The target is a possible staphylococcus nuclease homologue (SNase-like) from Synechococcales.

Target sequence: MGWRCWQSLCAALLASLMLAWPATAWAAEVLQVREPDLLLIGDHNRTYSVRLACIAPVAGEETAALKLLRAKLPRRQRVNLMPMGSRDGLLLARVRPLGQEQDLNDLLITAGLAQATETCQP

Starting minibinder sequence: SEEEEEEYRATQIMFKFLYLLDILLELGDKEGVRVALEIYRSRLAPDKFPGYRQYIERQAEEVLRKIEEREAAQ

Modelled complex:
Amino acid sequence: MGWRCWQSLCAALLASLMLAWPATAWAAEVLQVREPDLLLIGDHNRTYSVRLACIAPVAGEETAALKLLRAKLPRRQRVNLMPMGSRDGLLLARVRPLGQEQDLNDLLITAGLAQATETCQP
Amino acid sequence: SEEEEEEYRATQIMFKFLYLLDILLELGDKEGVRVALEIYRSRLAPDKFPGYRQYIERQAEEVLRKIEEREAAQ
Repeated sequence: MGWRCWQSLCAALLASLMLAWPATAWAAEVLQVREPDLLLIGDHNRTYSVRLACIAPVAGEETAALKLLRAKLPRRQRVNLMPMGSRDGLLLARVRPLGQEQDLNDLLITAGLAQATETCQP
Repeated sequence: SEEEEEEYRATQIMFKFLYLLDILLELGDKEGVRVALEIYRSRLAPDKFPGYRQYIERQAEEVLRKIEEREAAQ
């Protein structure tokens, strides 16, 4: 078995194993609200930093924004992420807790704790 | 809602794929990245939500670039 065949088999096997496992074993869950627009998301045994896209937090309202986000995001709250891009290696996304119709980006804007920006990272 | 569940499934698949990319980067397996990306495009990418595919493609290209830089430095 050649080196290139082995590498291709490894990638195909890994992808196939991921497809075969139940979707419920892979959960995008909020582990922590780090900043007014930065969440730590857990997925299986890895973590990712996700920044809320298309908003700029209002200066001086950080404590209120954290409080609101933590109220909406109990530990291990499952969320939908809609990727908008990346910046500095971080995923930029709109984040909507499962079972809620409003995403957190809009929630913060409505509460006056963030301002909408038109510059979403591609 | 069926759209909410579809969106969540796409999110789960994205995180699985990113985890696979981390493994392939550690292995330095460029062909594995290309094979995995083709599997994603053909079987896993959601048609309704193009942001997932766009982000995943960008991350895969970054991994290929990092592996190529590692090889050039050797």

Every structure and binding outcome described here is a computational prediction rather than a measurement.

In the first trial, binding of the target after the binder mutation E4D is predicted to improve. Near the start of helix 1, E4 forms a salt bridge with target R96, hydrogen-bonds to the backbone of target G99 and rests against target L98. Aspartate keeps the links to R96 and G99, while the L98 contact and a hydrogen bond from the binder backbone to target N80 drop out. The shorter side chain may hold the same charge in place with less flexibility to give up. E4D is carried forward.

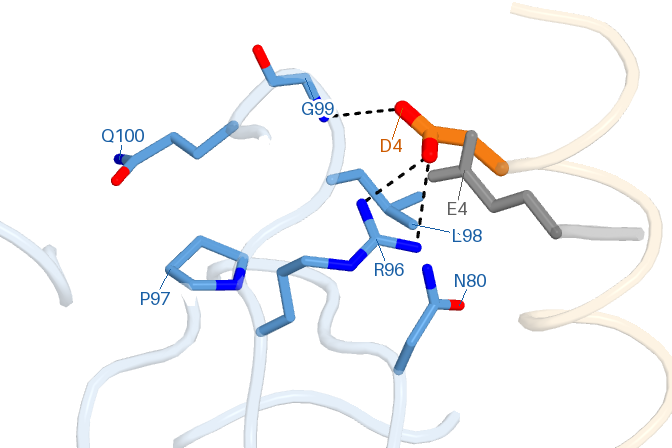
E4D beside target N80, R96, L98 and G99, with the old side chain in gray, the new one in orange and target residues in blue. Throughout, dashed lines are the polar contacts of just the one model drawn; only those that persist from model to model count as bonds in the text.

Trial 2, Y8W+T11L in the binder, weakens predicted binding. Both positions are on helix 1, where Y8 hydrogen-bonds to the backbone of target A28 and lies against target R78, V79, N80 and L98, and T11 hydrogen-bonds to the backbone of target L81. The variant cannot be placed reliably on the target. Losing the hydroxyls could be responsible, as could the added bulk, but this trial cannot apportion the blame. Neither mutation is kept.

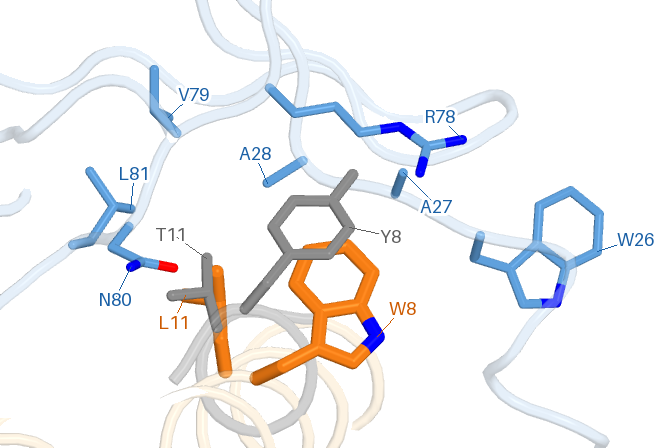
Y8W+T11L with target A28, R78, V79, N80 and L81.

Introduce F17Y, in trial 3, and what you get is no real shift in predicted binding. This helix 1 ring leans on target L19 with or without the hydroxyl, which appears to find no partner. The best design so far keeps F17.

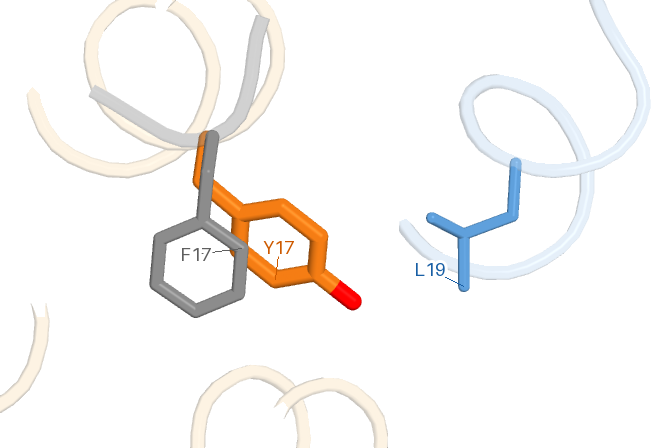
F17Y next to target L19.

Per the model, T11F+Y19W in trial 4 probably lowers affinity, and by a wide margin. Before the change, binder T11 sits against target L81, while Y19, farther along helix 1, touches target M18, W26 and R46. Both replacements are larger, and phenylalanine has no hydroxyl to offer the target backbone. Crowding is plausible, although there is no dependable complex in which to check it, and the pair is dropped.

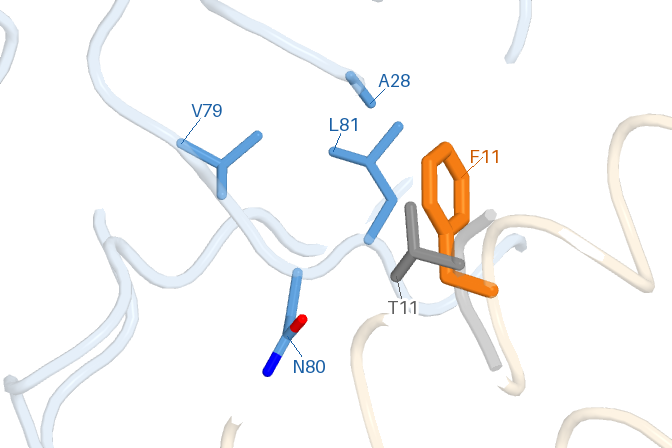
T11F with target A28, V79, N80 and L81.

In trial 5, Y8W+Y55W leaves predicted target engagement comparable to the best design so far. The contacts nevertheless change considerably. Binder W8 touches target A25 in place of the tyrosine's partners, and binder D4 and E7 lose their salt bridges to target R96. On helix 3, W55 keeps target L91 and exchanges target P83 and G85 for S86, while binder Q54 and R58 pick up target G85 and S86, respectively. Gains on one helix may offset losses on the other. Neither mutation is adopted.

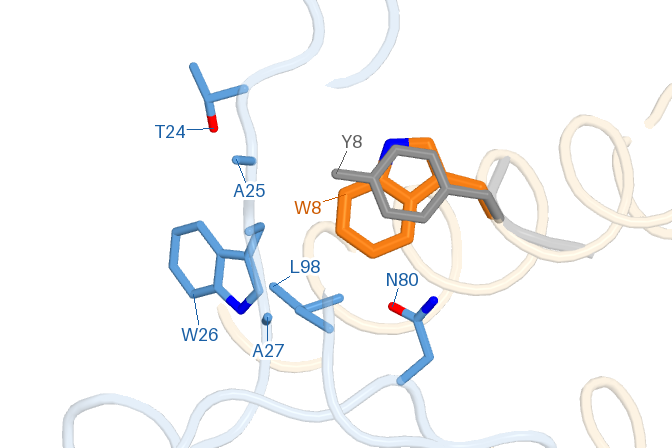
Y8W, with the old binder laid onto the new pose, near target A25, W26, N80 and L98.

According to the structural model, A36M in trial 6 decreases binding. A36, on binder helix 2, only grazes target A15 and L19. A longer hydrophobic side chain can fill such a gap, but here the prediction settles on no convincing arrangement. There may be less room than the light contact suggests, and alanine stays.

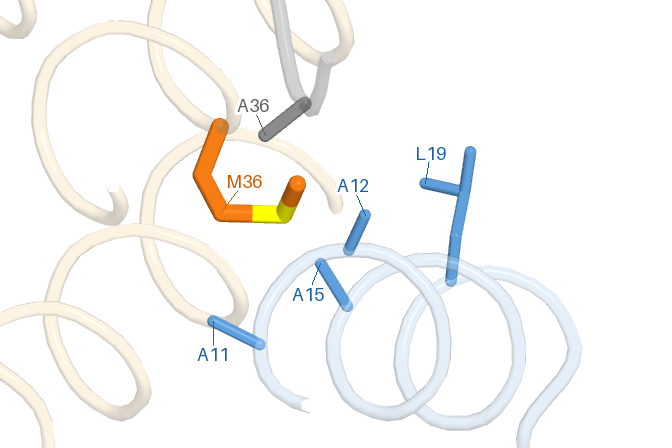
A36M facing target A11, A12, A15 and L19.

In trial 7, binding after T11W is predicted to deteriorate sharply. The small threonine both touches target L81 and hydrogen-bonds to its backbone, whereas the tryptophan variant has no trustworthy placement. Here the loss belongs to position 11 alone. The likely reading is that helix 1 runs too close to the target strand to accommodate an indole, so T11 is retained.

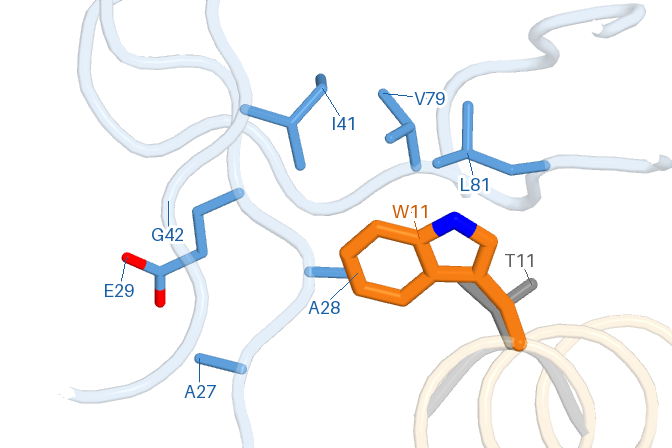
T11W, with the variant laid onto the earlier design's pose, among target A28, I41, V79 and L81.

Trial 8, F15A in the binder, greatly weakens modelled binding. From the middle of helix 1, F15 reaches target A28, D43, Y48 and L81, which come from separate stretches of the chain. With only a methyl group left there, the binder no longer docks convincingly. The ring probably supplies buried hydrophobic surface on which the interface depends, and it stays.

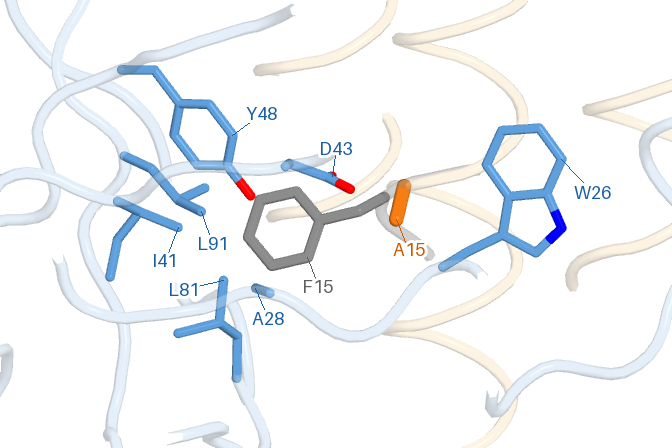
F15A with target A28, I41, D43, Y48 and L81.

Introduce Y8F+I23T, in trial 9, and the prediction is a decline in binding. Phenylalanine preserves the ring at binder position 8 but lacks the hydroxyl that can bond to the backbone of target A28. Farther down helix 1, threonine puts a smaller, more polar group where I23 meets target M18. Either change could hurt, and the resulting complex is too uncertain to distinguish them. Both are set aside.

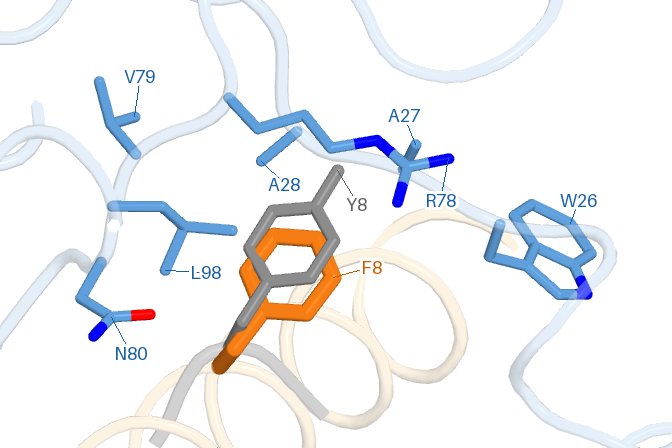
Y8F beside target A28, R78, V79, N80 and L98.

Per the model, Y8W by itself, in trial 10, probably lowers affinity. No reliable binding mode emerges, perhaps because an indole cannot reproduce the tyrosine's fit between target A28 and L98. The same mutation was tolerated alongside Y55W, in a rearranged interface, so its cost seems to depend on context. The best design so far still carries only E4D.

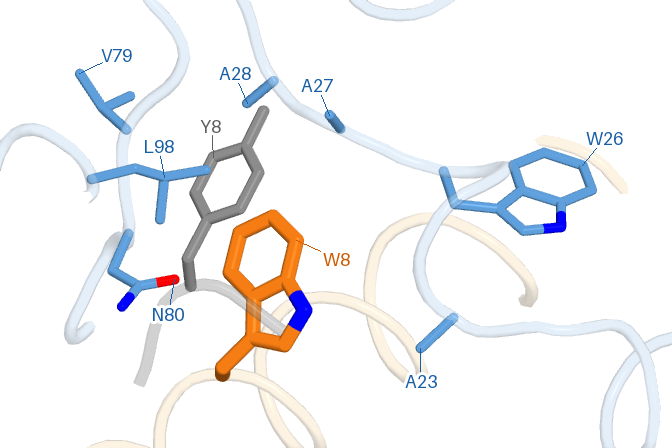
Y8W with target W26, A28, V79, N80 and L98.

The effect of E7R+L20V, in trial 11, is to reduce predicted target engagement. Binder E7 forms a salt bridge with target R96 and touches target N80, while arginine reverses the charge and contacts target M82 instead. Farther along helix 1, valine keeps L20's contact with target M18 but trades target A15 and L19 for L14. Some new contacts appear nearby, yet binder T11 and K16 lose their hydrogen bonds to the target backbone. The charge reversal is an obvious suspect, though it is not tested alone. The pair is rejected.

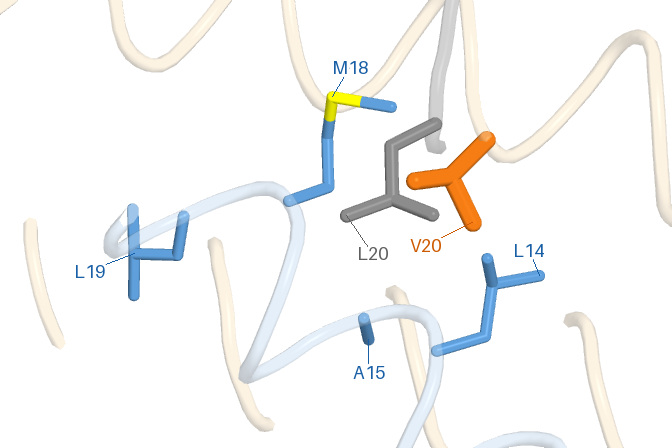
L20V against target L14, A15, M18 and L19.

According to the structural model, G51W in trial 12 increases binding substantially. At the start of binder helix 3, glycine scarcely reaches target P83, whereas tryptophan lies across target M82 and P83. Methionine and proline both make good partners for an aromatic face, so the gain plausibly comes from covering nonpolar surface that was going unused. Elsewhere, binder D4 regains its backbone hydrogen bond to target N80, binder M14 reaches target L81, and binder Y55 hydrogen-bonds to target S86. E4D+G51W becomes the best design so far.

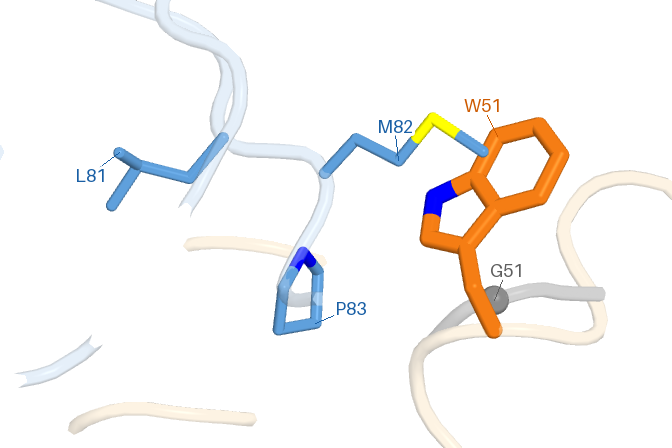
G51W with target L81, M82 and P83.

In trial 13, binding after Y8L is predicted to deteriorate severely. Leucine keeps the binder's backbone hydrogen bond to target N80 and still touches target L98, but it loses the hydrogen bond to target A28 and the packing against A28, R78 and V79. Binder F15 also loses target I41, and new contacts from binder I13, I39 and Y40 do not compensate. Hydrophobicity alone seems insufficient at position 8, and the tyrosine remains.

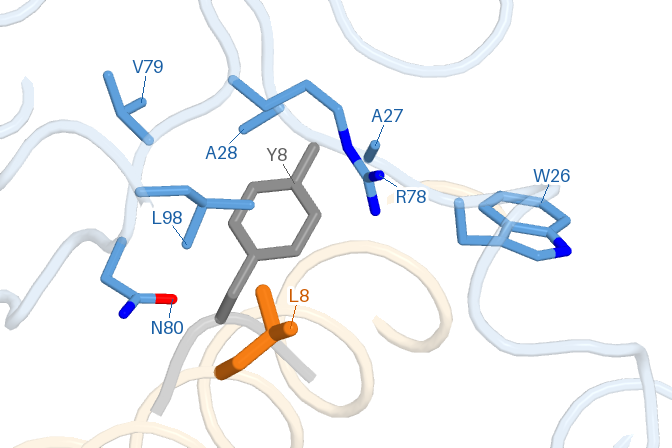
Y8L among target A28, R78, V79, N80 and L98.

Trial 14, Y55W in the binder, weakens predicted binding. Tryptophan keeps the tyrosine's contacts with target P83, G85 and L91, and touches target S86 without hydrogen-bonding to it. On helix 1, meanwhile, M14 loses target L81 and F15 loses target I41 and L91. The larger ring on helix 3 may keep helix 1 from seating fully. It is not carried forward.

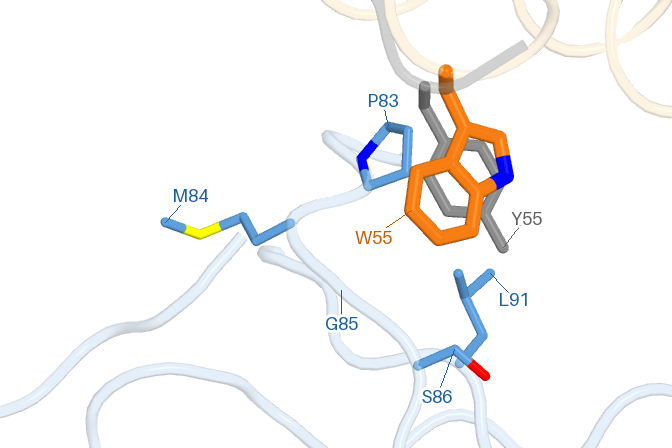
Y55W beside target P83, G85, S86 and L91.

Introduce Y52F+Y55F, in trial 15, and you get an improvement in predicted binding. Both helix 3 rings lose their hydroxyls. F52 gives up the hydrogen bond and packing with target L81 but stays on target P83. F55 gives up the hydrogen bond to target S86 and the contact with target L91, and lies along target P83, G85 and S86. Binder L18 now reaches target L91, and binder R58 bonds to the backbone of target M84, although binder Q12 and Q59 each lose a hydrogen bond.

A hydroxyl at an interface has to repay the cost of leaving water, and one or both of these may have failed to do so. Neither mutation can be credited separately, and both join E4D+G51W in the best design so far.

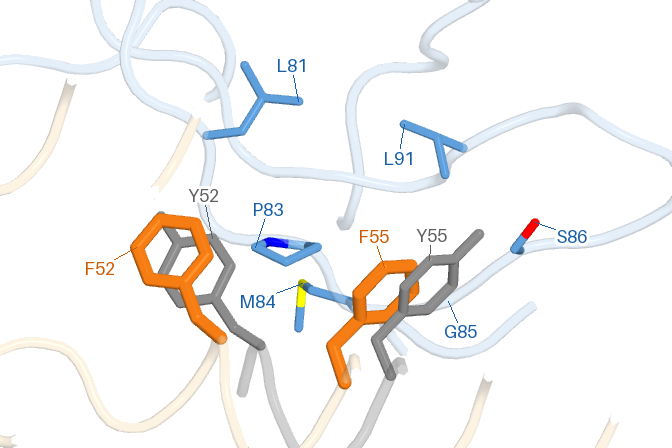
Y52F+Y55F with target L81, P83, G85, S86 and L91.

Per the model, T11Q+M14Y in trial 16 probably lowers affinity. Binder Q11 keeps the hydrogen bond to the backbone of target L81 and adds another to that of V79, while binder Y14 touches target P83 just as methionine did. Locally this looks attractive, but the neighbors on helix 1 change partners: Y8 loses its packing against target A28, Q12 its hydrogen bond to target W26, and F15 its contact with target I41. The larger side chains may be nudging the helix out of position. Neither is kept.

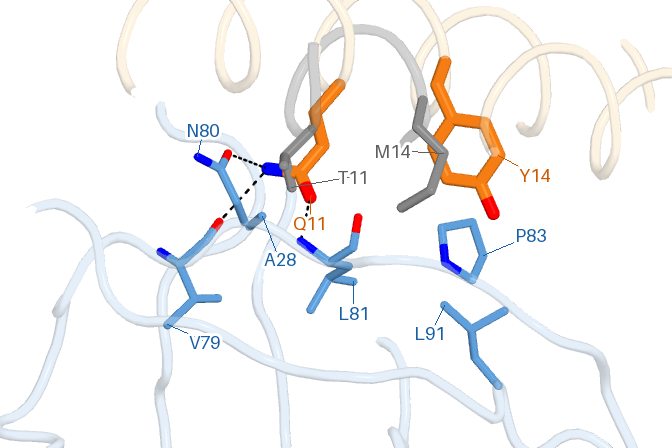
T11Q+M14Y near target V79, N80, L81 and P83.

In trial 17, Y8W, now alongside the altered helix 3, reduces predicted target engagement relative to the best design so far. The indole does sit against target A28, R78 and L98, and the backbone hydrogen bond to target N80 survives. Missing are the hydrogen bond to A28 and the contact with target V79, and binder K16 and F17 both let go of target L19. Tryptophan apparently can occupy this site without doing all that tyrosine does, so Y8 stays.

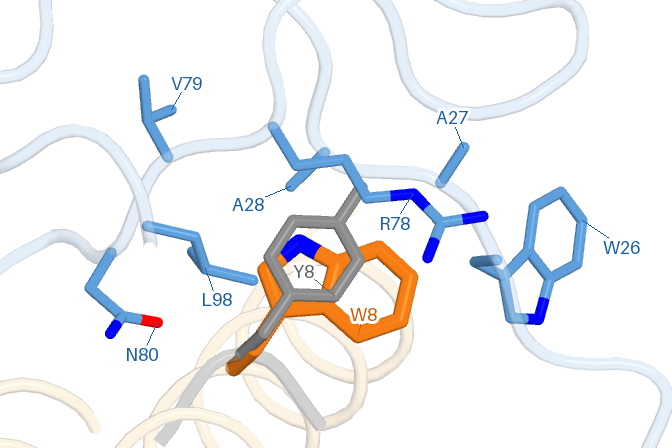
Y8W against target A28, R78, V79, N80 and L98.

The best design overall is E4D+G51W+Y52F+Y55F. It is predicted to bind far better than the starting design, and its interface is modelled with confidence.

Final sequence: SEEDEEEYRATQIMFKFLYLLDILLELGDKEGVRVALEIYRSRLAPDKFPWFRQFIERQAEEVLRKIEEREAAQ

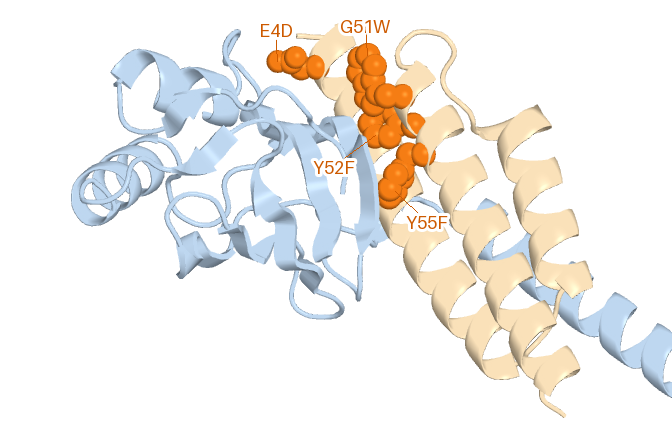
The whole final complex, with the target in pale blue, the binder in pale orange and the side chains that differ from the start as orange spheres.

For this target, the predictions favor a binder whose helix 1 fits closely against the target strand around N80 and L81. They favor acidic residues at binder positions 4 and 7, facing target R96, with aspartate preferred at 4 and the evidence at 7 limited to a paired mutation. Position 8 is best served by tyrosine, which combines ring packing with a hydrogen bond to the backbone of target A28. Position 11 suits a small, hydrogen-bonding threonine, and position 15 a phenylalanine seated among target A28, I41, Y48 and L81. On helix 3, they favor aromatic surface over the target stretch from M82 to S86: tryptophan at 51 gives the largest gain, and phenylalanines at 52 and 55 together outperform tyrosines.

The predictions argue against extra bulk at binder position 11, methionine at 36, removing the ring at 8 or 15, and tryptophan at either 8 or 55 alone. They also caution against judging a design by its hydrogen bonds, since a position can gain one while the design gets worse, or lose one while it improves. Added size is favored where it covers open nonpolar surface on the target and leaves the helix 1 contacts in place.